The target is PTS sugar transporter subunit IIA from Streptococcus pneumoniae: MQVSSYVQSSKINKFENNVFRQYFSKENFLICTESDKVNLLEKMVEGLSVGESNEFEQSLLYGIKQREELSSVVFSEKIAVPHPIQPFGTEGKVSVAICKDSLLWDNQSSHVQLVFLLSPSIYGNEGLATVTKKIVSLTENDELQNQLISCNNFEDFINIFEKIK

The starting binder is a nanobody, numbered sequentially along its chain: QVQLQESGGGLVQAGGSLRLSCAKSGRIRFFLSMGWFRQAPGKEREFVAAINWDGGSTNYADSVKGRFTILRDKGMNTAYLQMNSLEPEDTAVYYCAASFGWGGPLGDSRFWGQGTQVTVSS

Predicted structure:
């Protein structure tokens, strides 16, 4: 492996990408088959609960509800970023759902196709800054949104998402 | 893109007051916390003050407690820093910051403004 020769040319970018990748996993990626937001959120949180306390699912779902009472988590026409009002996880994780036929998200008739559920860690979330920065950049780029929505597996998704600056 | 725009900086005599404001624009509708950092020449950027949107709780650096007050518009993405009893040591570029609020002061997922210069003459 020629690690040393490649590290010098992109050291800073590689460091940032390596840190953010630990928040994503194949096990927390799904193609949405749910027609209902609450059912989707429950499925996404169930996946995130692996390795967490018995109270994690209920706490995170309630935290997400509390957060939405303050304001919408729909970041753009196609993207929702549900997240709790406070951290509950022992690790920071992100669950991703792609809803190819779109999903009604709220009473304002918002329909979304990309759902990034952020579960912050109680111990610190510096790598989550990279994730949220990429999501914000994504909201301004329709082509990248369409490419991500067209993904059918985690590997294609993460390879595209990693390249978002 | 999220943009944070600071205003209200300037030159003031020691003992004087300034009020900084930070207005948010762009597609992101809500941050859980907003606040201020500052950077004096030759020093690292340091925390000044933060306010959480969910309960209005505040946090201050020891060096500004009792002199600075952070405020927010109810239901809006605007924060203010009222700076009283200014000292020459308060001279710095002041940066507005916003985050989703998890972790220490202003959390770990911070977005930054461009900065506004505050200069306190003796």
């Amino acid at each position: 492996m020629q690690v040393s020769s490649y590290v010098q040319s992109s050291k800073i970018n590689k460091f940032e990408n390596n840190v953010f990748r630990q928040y994503f996993s194949k096990e927390n990626f799904l193609i949405c088959t749910e027609s209902d937001k609450v059912n989707l959120l429950e499925k996404m949180v169930e996946g995130l609960s692996v390795g967490e306390s018995n109270e994690f699912e209920q706490s995170l779902l309630y935290g997400i509800k509390q957060r939405e009472e303050l304001s919408s988590v729909v970041f753009s026409e196609k993207i929702a970023v549900p997240h709790p009002i406070q951290p509950f996880g022992t690790e920071g994780k992100v669950s991703v759902a792609i809803c190819k036929d779109s999903l009604l998200w709220d009473n304002q008739s918002s329909h979304v196709q990309l759902v990034f559920l952020l579960s912050p860690s109680i111990y610190g979330n510096e790598g989550l800054a990279t994730v949220t920065k990429k999501i914000v950049s994504l909201t301004e780029n329709d082509e990248l949104q369409n490419q991500l929505i067209s993904c059918n597996n985690f590997e294609d998704f993460i390879n595209i998402f990693e390249k978002i600056k | 893109q999220v943009q944070l725009q600071e205003s209200g900086g300037g030159l003031v005599q020691a003992g004087g007051s300034l009020r900084l404001s930070c207005a948010k624009s762009g597609r992101i509708r809500f941050f859980l916390s907003m606040g201020w950092f500052r950077q004096a020449p030759g020093k690292e950027r340091e925390f000044v003050a933060a306010i959480n949107w969910d309960g209005g709780s505040t946090n201050y650096a020891d060096s500004v407690k009792g002199r600075f007050t952070i405020l927010r518009d109810k239901g809006m993405n605007t924060a203010y820093l009222q700076m009283n009893s200014l000292e020459p040591e308060d001279t710095a570029v002041y940066y507005c910051a916003a985050s989703f609020g998890w972790g220490g002061p202003l959390g770990d997922s911070r977005f930054w403004g461009q900065g506004t210069q505050v200069t306190v003459s003796s």

All structures and mutation effects described here are computational predictions, not measurements.

Is the W102→S variant predicted to be worse at binding the target than the starting design? Yes, it is worse. In the binder's CDR3, W102 lies against target H83, Q86, L118, P120 and L128 and hydrogen-bonds to the backbone of P84. With serine, the binder cannot be placed reliably on the target, probably because so small a side chain leaves this largely nonpolar site empty.

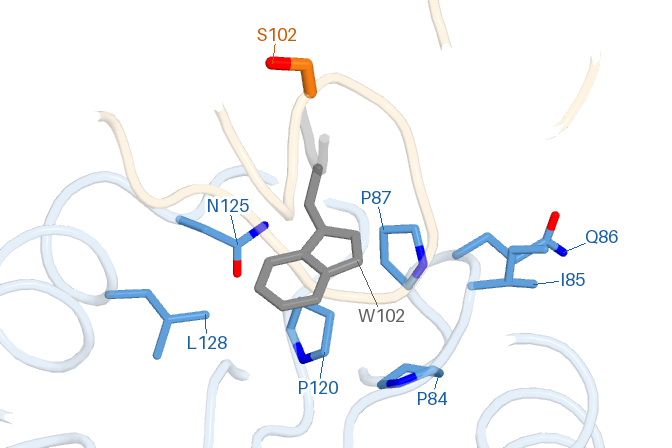
W102→S laid onto the earlier pose, with the old side chain gray, the new one orange, and target residues including P84, P120 and L128 blue. In every panel, a dashed line is a polar contact in that particular model; some don't hold up in repeat predictions, and the text doesn't count them.

Does W102→L make this nanobody a weaker binder? Yes, it is predicted to be weaker, and again no dependable binding arrangement emerges. Leucine is hydrophobic but has neither tryptophan's flat ring nor its hydrogen-bond donor, which suggests that greasiness alone is not enough here.

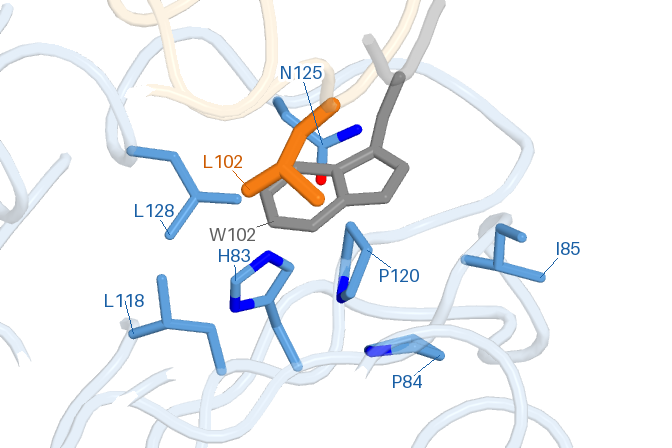
W102→L, with target H83, P84, L118, P120 and L128.

True or false: F30→L, in CDR1, weakens predicted binding. True, it becomes weaker. The binder's F30 only grazes target R67 and S71, yet with leucine the placement of the whole binder becomes uncertain. Such faint contacts do not explain the loss.

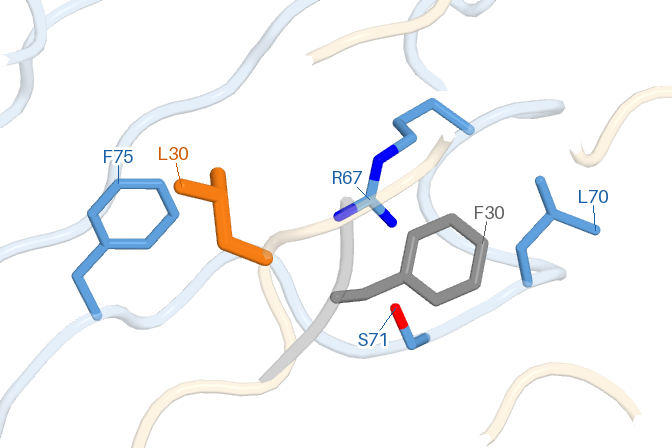
F30→L laid onto the earlier pose, with target R67, L70, S71 and F75.

Is the nanobody a worse binder after W102→Y? No, it is predicted to bind better, and this becomes the best design so far. Tyrosine keeps the packing against target H83, P120 and L128 but gives up Q86, L118 and the hydrogen bond to P84. In CDR1, binder I28, R29 and L32 gain contacts with target T139, V74 and H83 respectively, while binder F100 leaves H83 and F111 leaves target K133. The smaller ring may let CDR1 settle closer while still filling the site.

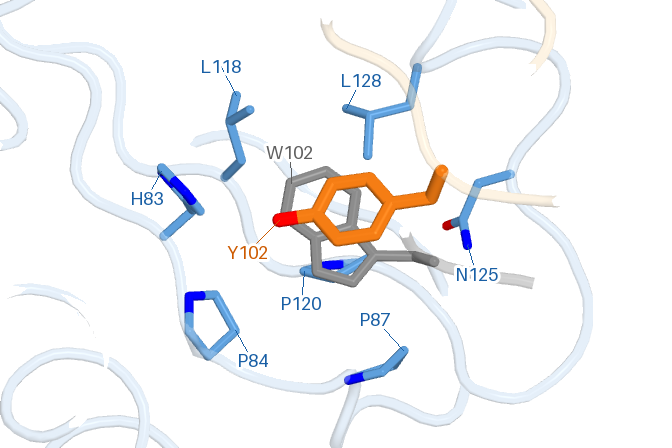
W102→Y, with target H83, P84, P120 and L128.

Is the G26→H variant worse at binding than the best design so far? Yes, it is modelled as worse. G26, in the binder's CDR1, only brushes target E140, and histidine finds no lasting partner. Neighboring binder R27 loses its packing and backbone hydrogen bond with E140, and I28 comes off target T139, although binder F111 regains target K133. Glycine's small size or flexibility may help position its neighbors.

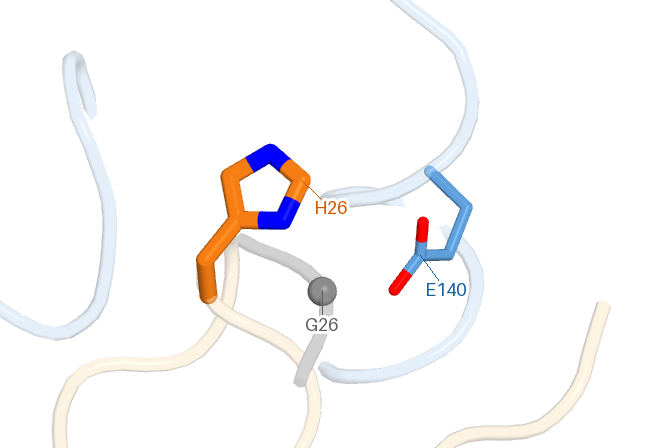
G26→H, with target E140.

Does R29→Y, in CDR1, make for a weaker binder? Yes, predicted binding is weaker. The binder's R29 runs along target V74, F75 and S76, and its backbone hydrogen-bonds to that of F75. Tyrosine still touches F75, but trades the rest for packing on target V136 and a hydrogen bond to T139. Binder R27 also loses its backbone hydrogen bond to target E140. The new contacts apparently do not repay the lost fit along the target loop.

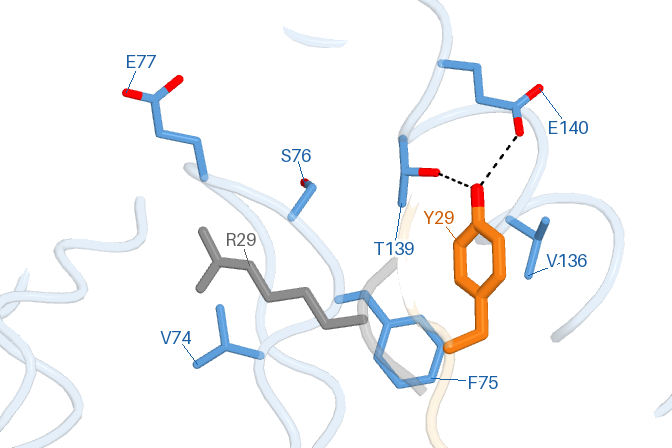
R29→Y, with target V74, F75, S76, V136 and T139.

True or false: S109→A, in CDR3, makes the nanobody a weaker binder. False; its predicted binding barely shifts, and the mutation is not kept. Serine's hydrogen bond to the backbone of target A129 disappears, and alanine makes no consistent contact. Binder I28 gains packing on target V136, while binder F100 loses a backbone hydrogen bond to target T132. The serine's bond seems either dispensable or offset.

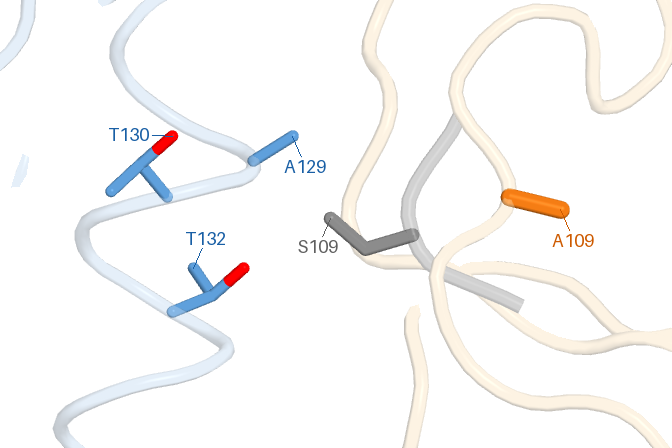
S109→A, with target A129, T130 and T132.

Does the nanobody bind worse after F111→W, in CDR3, than the best design so far? No, it is expected to bind better, and W111 is carried forward with Y102. Phenylalanine here rests only on target V136, whereas tryptophan also reaches K133 on the same helix. The broader ring plausibly covers both the valine and the lysine's hydrocarbon stem. Binder I28 gains V136 and F100 loses its backbone bond to target T132, but those shifts also accompany S109→A, so the added packing is the likelier cause.

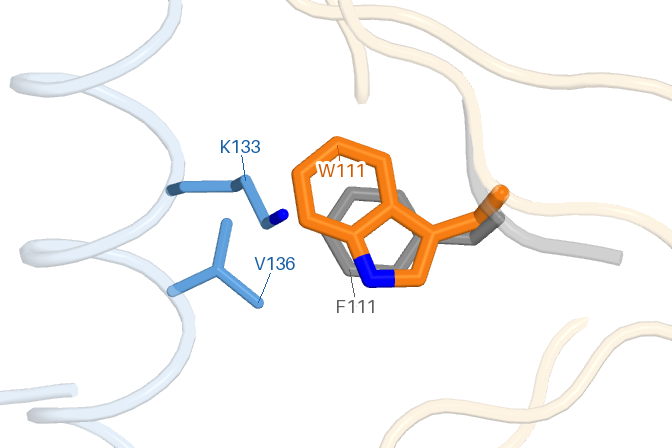
F111→W, with target K133 and V136.

Is the variant with both G26→N and S109→P worse at binding? Yes, it is predicted to be far worse. Beforehand, binder G26 skims target E140 and S109 rests on target A129; afterward, no trustworthy complex forms in the model. Replacing glycine could strain CDR1, and proline, which stiffens the backbone and removes its NH, could distort CDR3. Since the mutations come together, neither can be singled out.

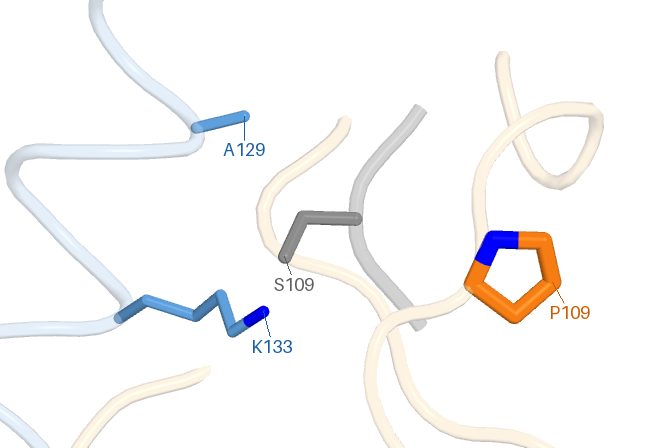
S109→P laid onto the earlier pose, with target A129 and K133.

Does R29→A weaken the binder? Yes, its computed binding is much weaker, and its position on the target becomes uncertain. Alanine could in principle keep the backbone hydrogen bond to target F75, but it lacks the long side chain that arginine brings to V74, F75 and S76. That side chain may be what holds the backbone pairing in place.

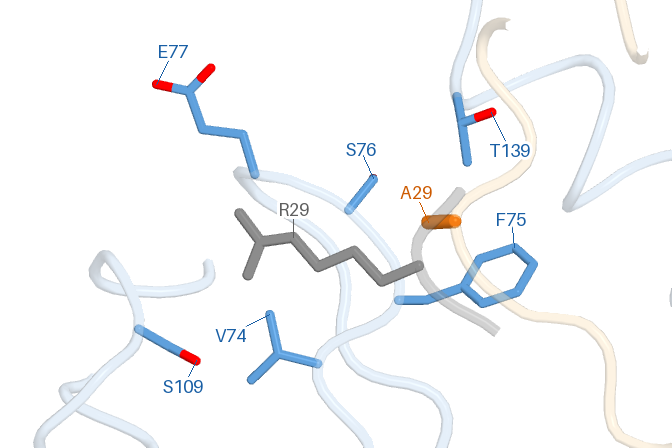
R29→A laid onto the earlier pose, with target V74, F75, S76 and E77.

True or false: Y102→F makes the nanobody a weaker binder. True, it is predicted to be far weaker. In the best design so far, Y102 sits against target P120, N125 and L128; phenylalanine keeps P120 and L128 and exchanges N125 for H83. Farther off, binder V2 loses target V136, and binder R27 loses its packing and hydrogen bond with target T139. Only a hydroxyl is removed, so that group appears important, although the local contacts do not explain so large a drop.

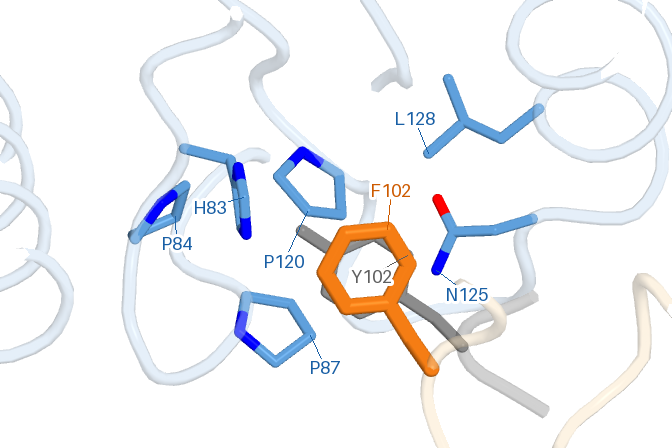
Y102→F, with target H83, P84, P120, N125 and L128.

With W111 now present, is the nanobody a worse binder after S109→A? No, it is predicted to bind about the same, and serine stays. Binder S109 here leans on target A129; alanine gives up that contact and nothing else changes. This supports the view that the serine side chain contributes little in these designs.

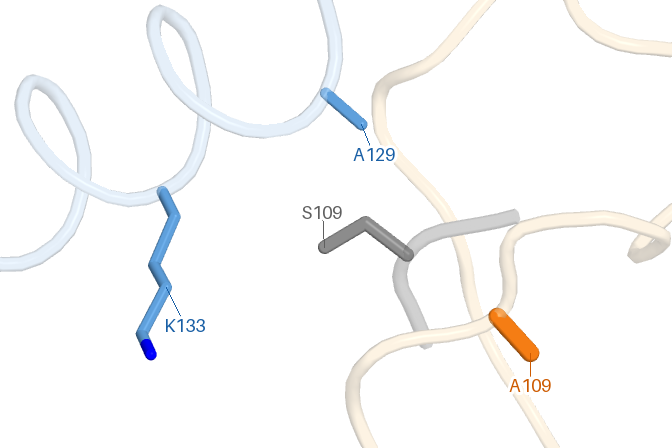
S109→A, with target A129 and K133.

Is the R29→L variant worse at binding than the best design so far? Yes, it is modelled as far worse, with no reliable placement on the target. Leucine offers more nonpolar bulk than alanine, yet it too fails to stand in for arginine along target V74, F75 and S76. Arginine's reach or charge may matter, though it shows no salt bridge here.

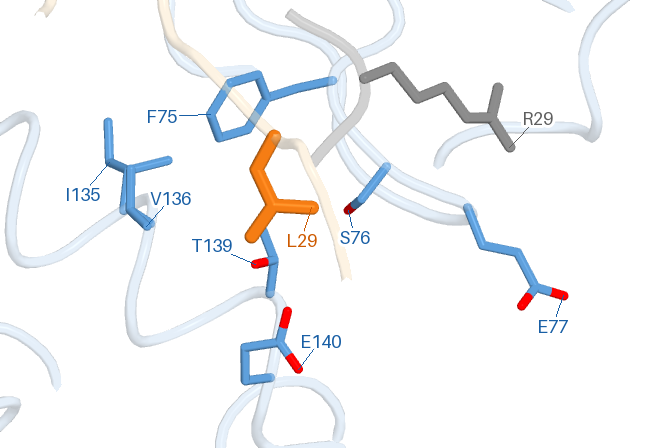
R29→L laid onto the earlier pose, with target F75, S76, E77, V136 and T139.

Does Y102→L make this a weaker binder? Yes, much weaker by prediction. Tyrosine's contacts with target P120, N125 and L128 vanish, leucine holds on to nothing consistently, and the binder shifts. Binder V2 picks up target E140 and binder F30 moves from target H83 to S72, while binder I28 and R29 lose target T139 and V74 respectively. As with W102→L, a branched aliphatic side chain seems unable to anchor CDR3.

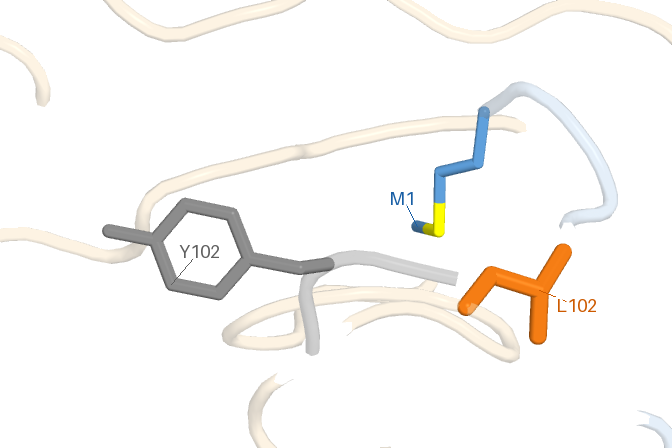
Y102→L, with the old binder laid onto the new pose and target M1 drawn.

Is the nanobody a worse binder after L32→D in CDR1 and D108→E in CDR3? No, it is predicted to bind better, and both mutations are kept. Where binder L32 simply lay against target H83, aspartate hydrogen-bonds to it and forms a salt bridge with target R67. Binder D108 hardly reached the like-charged target E126, while the longer glutamate packs against N125. Binder F30 and Y102 gain target V74 and Q86 respectively, and S109 hydrogen-bonds to target T132, though binder R27 loses its packing on target T139. The salt bridge is an appealing explanation, but neither mutation is tested alone.

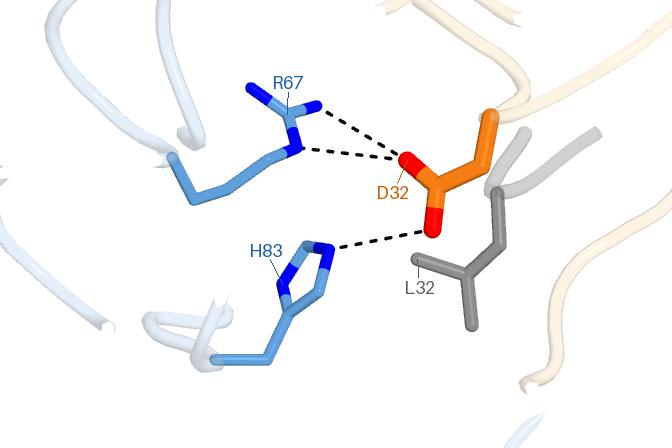
L32→D, with target R67 and H83.

Is the variant with S109→E and R110→Y, both in CDR3, worse at binding than the best design so far? Yes, it is predicted to be worse. Binder S109 hydrogen-bonds to target T132 and the backbone of A129, whereas glutamate only rests against K133. Binder R110 scarcely meets K133, and tyrosine finds no stable contact. Binder F100 gains target V81, H83 and L118, but Y102 loses target Q86 and P87, and E108 loses target N125. CDR3 seems to settle less favorably, and either mutation could be responsible.

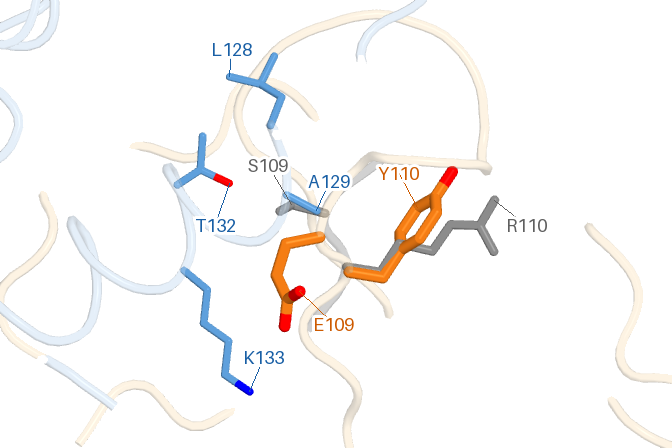
S109→E and R110→Y, with target L128, A129, T132 and K133.

The best design overall carries L32→D, W102→Y, D108→E and F111→W, and is predicted to bind far better than the start, with a confidently modelled interface: QVQLQESGGGLVQAGGSLRLSCAKSGRIRFFDSMGWFRQAPGKEREFVAAINWDGGSTNYADSVKGRFTILRDKGMNTAYLQMNSLEPEDTAVYYCAASFGYGGPLGESRWWGQGTQVTVSS

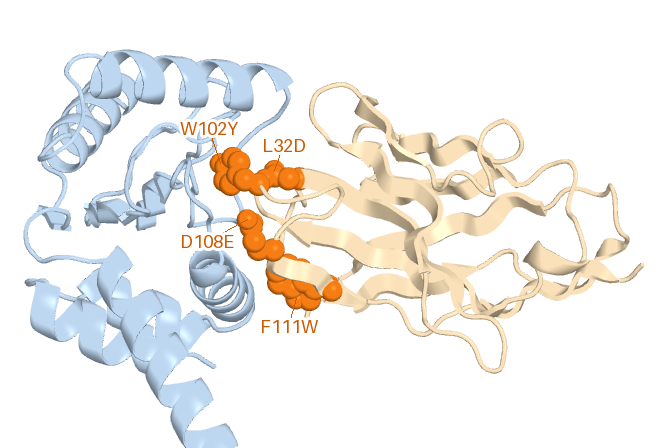
The final complex, with the target pale blue, the binder pale orange, and the side chains that differ from the start as orange spheres.

The predictions favor a binder that grips this target mainly through CDR1 and CDR3. In CDR3, position 102 does best with an aromatic ring bearing a polar tip: in the final design, tyrosine lies against target Q86, P87, P120 and L128 and hydrogen-bonds to the backbone of P84. At 111, tryptophan's broad ring is preferred over phenylalanine for covering target K133 and V136. In CDR1, arginine at 29, running along target V74 to S76, outperforms every replacement tried. Aspartate at 32, facing target R67 and H83, and glutamate at 108, against target N125, are favored as a pair. Binder I28, F30 and F100 supply hydrophobic packing around target F75, though of these only F30 is tested.

The predictions argue against serine, leucine or phenylalanine at binder position 102, tyrosine, alanine or leucine at 29, leucine at 30 and histidine at 26. Position 109 tolerates alanine in the designs where it is tried, while the pairs G26→N with S109→P and S109→E with R110→Y both lose ground. As G26 and F30 show, a binder residue that makes little contact in a given design is not necessarily free to change.